Biochemist: What is the target, and where does the binder sit?

Structural biologist: It is pyrimidine dimer DNA glycosylase, which helps repair ultraviolet damage. A 64-residue minibinder lies across several of its helices and neighbouring loops. All structures and binding effects here are predictions, not experimental findings.

Biochemist: The target sequence is: MQIFRVHPEHEISARYLDNRRLSKQVLELYQIIRVCLAEMKLIEGNTRYLHHPIVKHVYHEGQPYIMDTFKMLEAMDKEHRRRGGKRSQNFRKDLKILENQIVQYETKFNSSPLPPIYVYGDDKLYGEEVYEAYKRLLELKWKNDTIAPRCNIIQYKRIK

The starting binder, our first baseline, is: SDQELKEYVLAIVADPDEPDQPDVARHLFEMLQMFSDKGLLTPDDARQFARFRRRYERIMREAQ

Co-folded model of the target and the binder:
Amino acid sequence: MQIFRVHPEHEISARYLDNRRLSKQVLELYQIIRVCLAEMKLIEGNTRYLHHPIVKHVYHEGQPYIMDTFKMLEAMDKEHRRRGGKRSQNFRKDLKILENQIVQYETKFNSSPLPPIYVYGDDKLYGEEVYEAYKRLLELKWKNDTIAPRCNIIQYKRIK
Amino acid sequence: SDQELKEYVLAIVADPDEPDQPDVARHLFEMLQMFSDKGLLTPDDARQFARFRRRYERIMREAQ
């Protein structure tokens, strides 16, 4: 489970991702938000991932960064669709339901931007170092991929 | 293209970090079923889909 954040602006982070990681990132952000809502008992759901370092970071001890995390999901989803990506009709409905739930309970959430976090293996980073760390991690993953990375990734390698 | 999208879905389900949210698992299953219905799965893809179907069925049972 990852939040591949290479830039403070969500749209720039979305454009940096290869198609596979971008497609998966939408699903992981959806899961993170649902875990947070279920732990707060606002919806029924599985909270199994709550102890994952990234999920704990978003959850923020009951004051979750839901608003900014959902904005990140929307940016990733918009870029996925721009590239010709498809979702099932049921998942489109699930995203709409999630949006409605977020609006319904928005006063219970932390409205601040999600602070950056890097987690890989035993490594944890916070702050400005996160963005470069995820760029290096993506470079390593692309090197080991059996499917060549596709999209605008090369065009955005130098975005600061 | 449908072939490129199929490759991404198969790569996601092959990830050792399995999706465990029923909604996400259902989405991936529906995408793979669509590719199967279109005749786009190779024999290796079909084996991978069969392995994922077993995980999907487990996830849906545990979500009850």

Binder Y8 rests against target N19 and R20, hydrogen bonding to N19. Should we expect Y8Q to bind less well?

Structural biologist: Yes, weaker binding is predicted. No reliable pose emerges, so contacts cannot explain why.

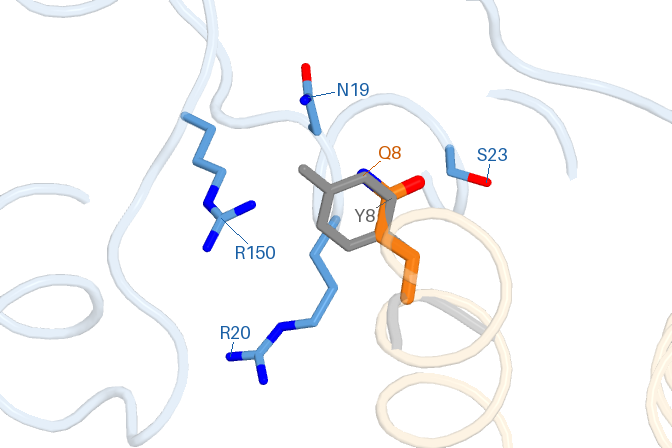
Y8Q overlaid on the baseline pose near target N19 and R20, with the old side chain gray, the new orange and target residues blue. Dashes in these pictures mark polar contacts in a single prediction; the discussion ignores those that don't recur across predictions.

Biochemist: I only want edits that improve binding. Does Y8H, replacing that same tyrosine, qualify?

Structural biologist: No, predicted binding falls sharply. The pose is again uncertain, but a ring alone seems insufficient.

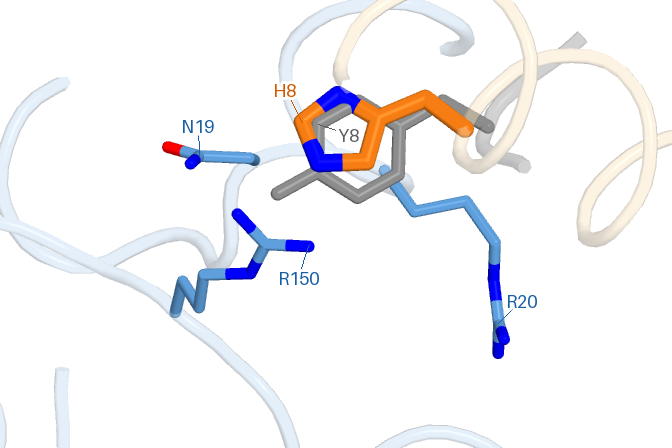
Y8H near target N19, R20 and R150.

Biochemist: Binder D23 hydrogen bonds to target Y30 and forms a salt bridge with R34, but sits beside D94. Does D23Q cost affinity?

Structural biologist: No, predicted affinity rises greatly, making this the baseline. Q23 touches all three and hydrogen bonds to R34. Removing repulsion from target D94 probably outweighs losing the salt bridge.

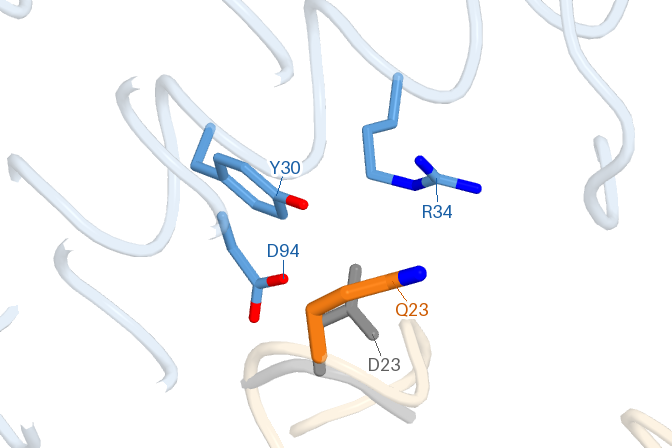
D23Q near target Y30, R34 and D94.

Biochemist: Binder Q21 hydrogen bonds to target Q31 and R34; binder H27 does so to target R87 and S88, while touching L27 and F91. Does Q21T with H27T improve affinity?

Structural biologist: No, computed affinity drops steeply. The binder shifts, placing T21 against target G121 and T27 against target Y49. Threonine may be too short for the original contacts.

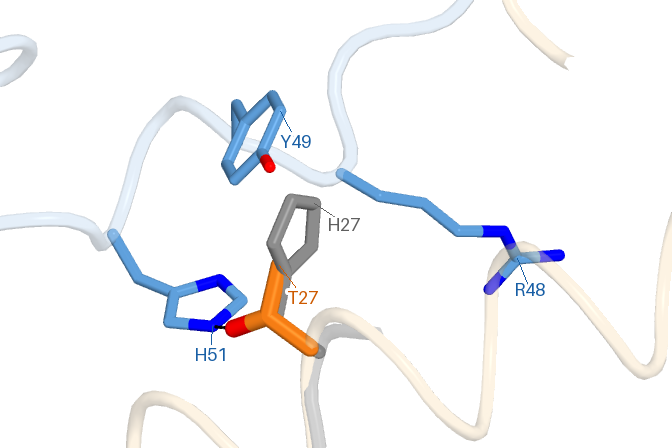
H27T near target R48, Y49 and H51, with the old binder overlaid on the new pose.

Biochemist: Binder L5 touches target K86, and Y8 still bonds to target N19. Does L5V with Y8F help or hurt?

Structural biologist: It hurts predicted binding badly. V5 only grazes K86, while F8 keeps the packing without the hydrogen bond. Either loss could matter.

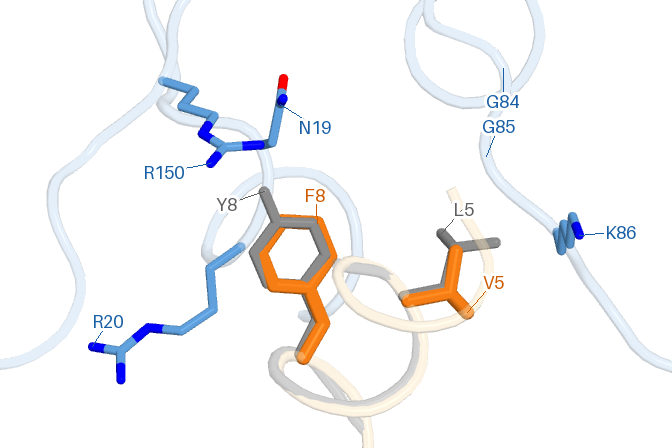
L5V and Y8F near target N19, R20 and K86.

Biochemist: Binder A11 touches target R20, and V24 nestles among target L27, Y30 and Q31. Would you anticipate weaker binding from A11S with V24E?

Structural biologist: Yes, weaker binding is expected. In a changed pose, S11 brushes target L27 and E24 hydrogen bonds to target M1 and H52. Valine's largely nonpolar niche may reject a charge.

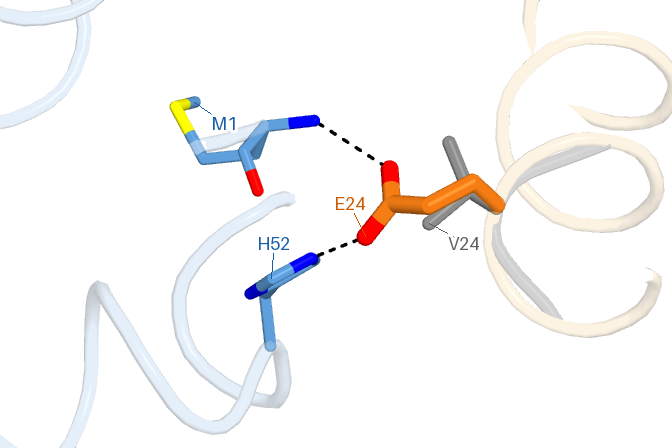
V24E near target M1 and H52, with the old binder overlaid on the new pose.

Biochemist: Binder E7 grazes target I147, and E62 pairs with target R48. Does E7R with E62K count as an improvement?

Structural biologist: No, predicted binding is flat, so the baseline stays. R7 still grazes I147 and K62 has no stable partner, suggesting that salt bridge contributes little.

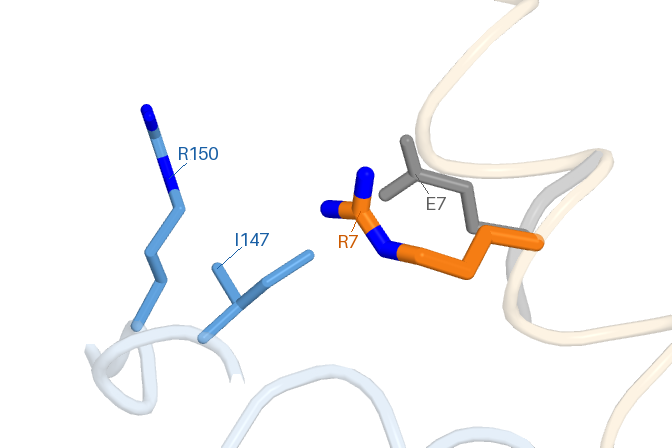
E7R near target I147 and R150.

Biochemist: If Q21S shortens the side chain meeting target Q31 and R34, do we lose affinity?

Structural biologist: Yes, modelled affinity falls. S21 keeps its contacts with Q31 but misses R34, so reaching that arginine probably matters.

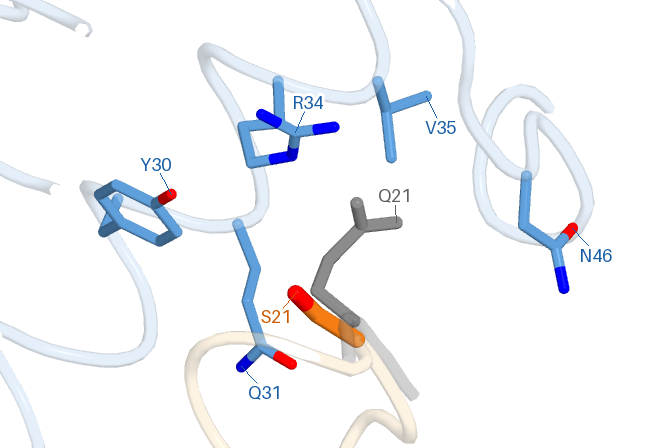
Q21S near target Q31 and R34.

Biochemist: Binder Y8 lies against target N19 and R20, and I12 against target K24. Does Y8W with I12T improve affinity?

Structural biologist: No, predicted affinity drops greatly. The binder repositions, with W8 against target M1, L27, E28, Q31 and Y49, and T12 making only glancing contacts. Tryptophan may not fit the original site, though I12T could contribute.

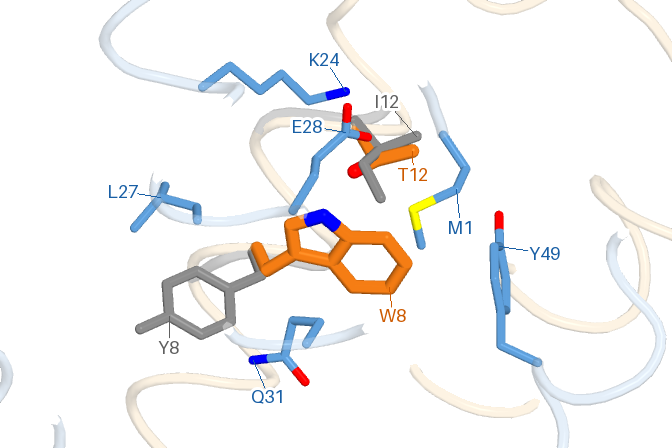
Y8W and I12T near target K24, L27 and Y49, with the old binder overlaid on the new pose.

Biochemist: Binder E4 forms a salt bridge with target R150. Does E4D help or hurt alongside Y8E, which replaces the tyrosine by target N19?

Structural biologist: The pair helps predicted binding and joins the baseline. D4 has no stable contact here, while E8 hydrogen bonds to target S23 and H80 and lies against R20. Those bonds and the nearby positive charge plausibly explain the gain, though neither edit is isolated.

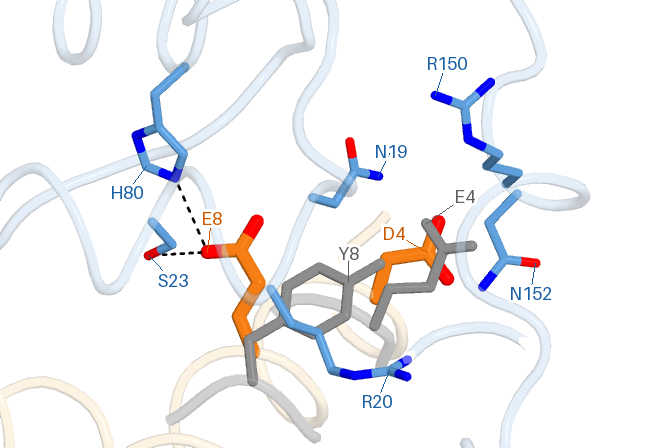
E4D and Y8E near target R20, S23, H80 and R150.

Biochemist: Binder E30 hydrogen bonds to target S88 and N90. Should E30D bind less well?

Structural biologist: No, comparable binding is predicted, and E30 stays. The shorter D30 scarcely reaches either partner, so those bonds appear dispensable.

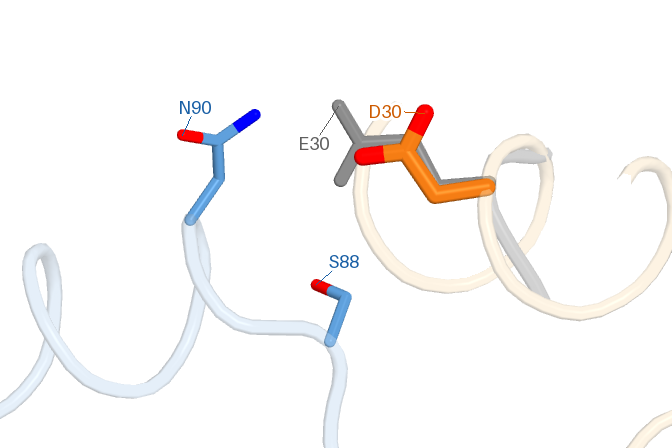
E30D near target S88 and N90.

Biochemist: In the binder's loop, P16 has no stable contact, while D20 meets target Q31 and Y49 and pairs with R48. Does P16W with D20L earn a place?

Structural biologist: It does; predicted binding rises, and this becomes the baseline. W16 spreads over target K24, L27, E28 and Q31, while L20 just brushes Q31. Surface buried by tryptophan may outweigh the lost salt bridge, although the edits come together.

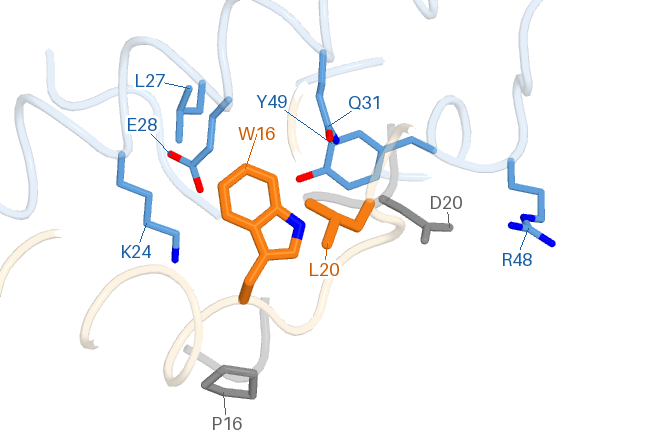
P16W and D20L near target K24, L27, E28, Q31 and R48.

Biochemist: Do we lose affinity if W16V replaces that tryptophan and H27E replaces the histidine against target L27, R87 and F91?

Structural biologist: Yes, computed affinity falls. V16 hardly reaches target K24, and E27 gains a salt bridge with target R87 but leaves L27. The new charge pair apparently cannot offset the lost packing.

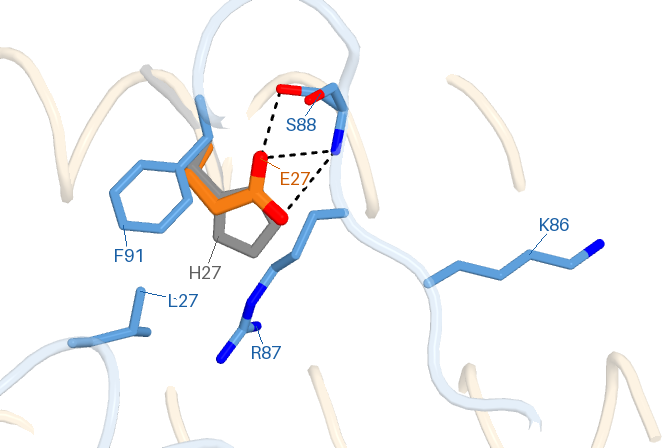
H27E near target L27, R87, S88 and F91.

Biochemist: Binder E18 touches target M1 and bonds to Y49, near the like-charged E28. Binder V24 still meets target L27, Y30 and Q31. Does E18D with V24R improve affinity?

Structural biologist: No, predicted affinity plunges. Arginine may crowd valine's niche, but without a dependable pose that is conjecture.

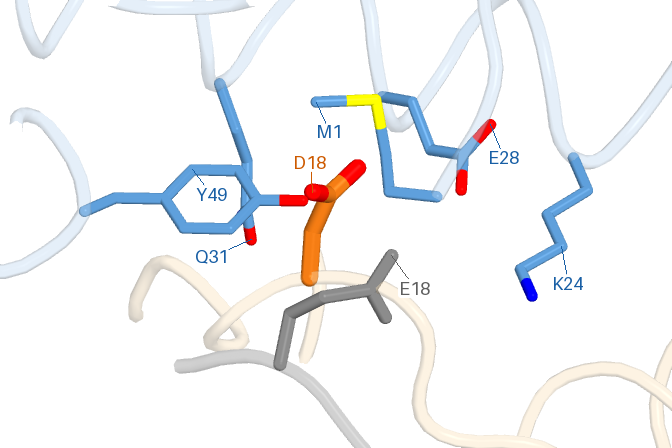
E18D overlaid on the baseline pose near target M1, E28 and Y49.

Biochemist: In this baseline, binder D4 does pair with target R150, and Q21 holds target Q31 and R34. Does D4G with Q21S help or hurt?

Structural biologist: It hurts greatly in the prediction, leaving no trustworthy pose. Q21S is already unfavourable alone, and glycine may add to that by removing a charge and loosening the first helix.

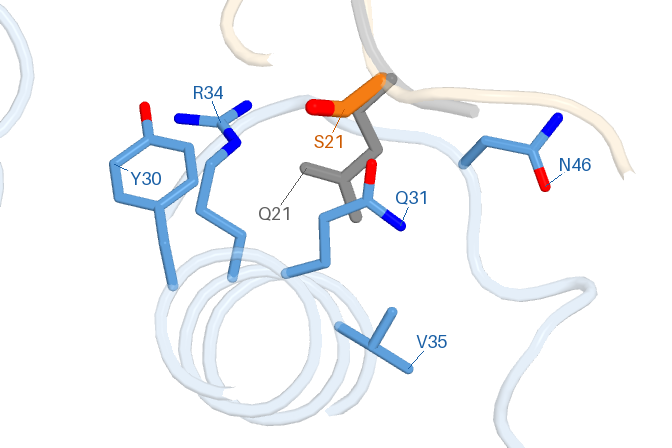
Q21S overlaid on the baseline pose near target Q31 and R34.

Biochemist: This step combines E18M, beside target M1, E28 and Y49, with Q21L, beside target Q31 and R34. Would you expect weaker binding?

Structural biologist: No, similar binding is expected, so the baseline stands. Both keep those neighbours but lose side-chain hydrogen bonds. Packing and less repulsion from target E28 may compensate.

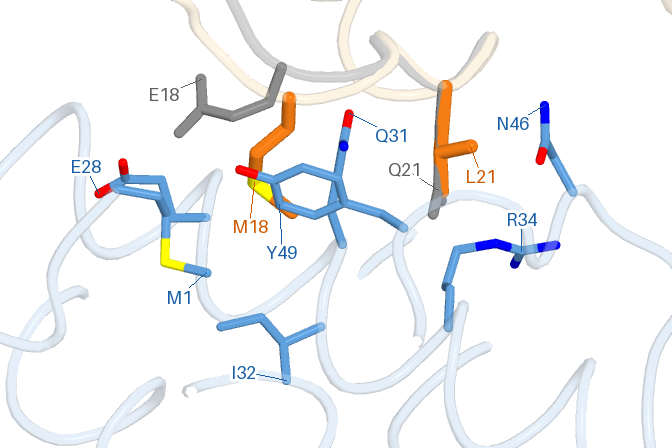
E18M and Q21L near target M1, E28, Q31, R34 and Y49.

Biochemist: Binder Q23 now simply rests against target Y30, R34 and D94. Does Q23Y qualify as a gain?

Structural biologist: No, predicted binding is level, and Q23 stays. Y23 gains a hydrogen bond to target R34 as binder Q21 loses one, perhaps an even trade.

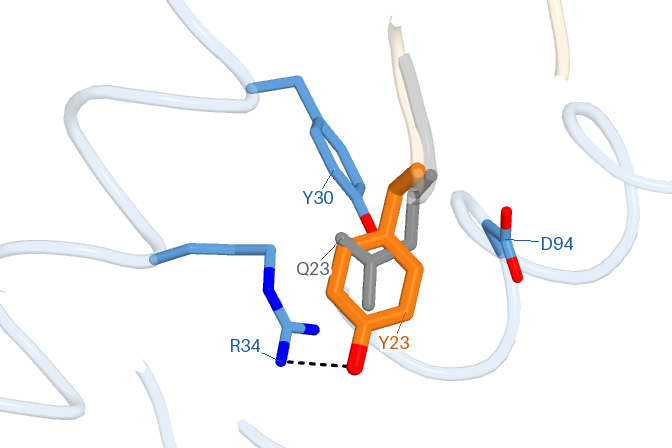
Q23Y near target Y30, R34 and D94.

Biochemist: Binder Q21 bonds to target Q31 and R34, and H27 to target R87 and S88. Does Q21H with H27T cost affinity?

Structural biologist: Yes, a large loss is predicted. H21 still touches both partners but drops the bond to R34, and T27 retains only target F91. Losing histidine's network is a likely cause, though H27T never appears alone.

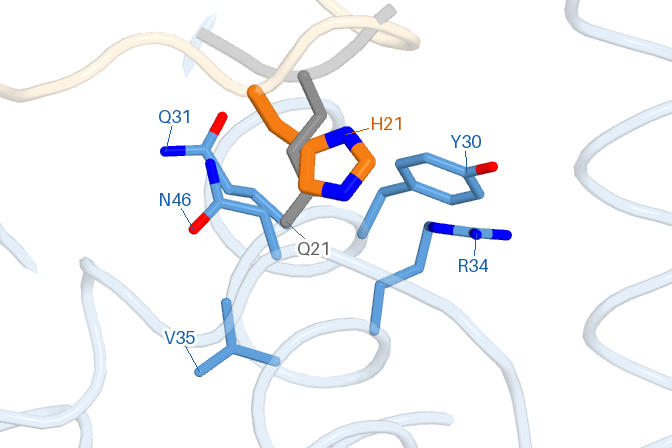
Q21H near target Q31 and R34.

Biochemist: Which design ranks best overall?

Structural biologist: The one carrying E4D, Y8E, P16W, D20L and D23Q, with a confidently modelled interface and far better predicted binding than the start: SDQDLKEEVLAIVADWDEPLQPQVARHLFEMLQMFSDKGLLTPDDARQFARFRRRYERIMREAQ

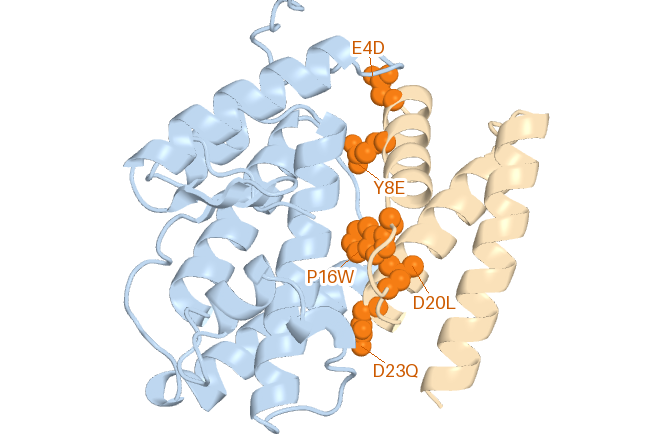
The final complex, with the target pale blue, the binder pale orange and side chains differing from the start as orange spheres.

Biochemist: So what does this target want from a binder?

Structural biologist: Most clearly, the predictions favour a neutral residue at binder position 23, glutamine or tyrosine, beside target D94. Position 21 seems to need enough length to reach target R34. With less certainty, because the edits are paired, they favour glutamate at 8 bonding to target S23 and H80, tryptophan at 16 covering the helix around target L27, valine at 24 against target Y30, and histidine at 27 engaging target R87 and S88.

They disfavour aspartate at 23, serine at 21, and glutamine or histidine at 8. Paired edits also warn against a charge at 24, threonine at 27 and shrinking 16. Salt bridges alone are a poor guide: keeping close packing and avoiding repulsion from target D94 appear to count for more.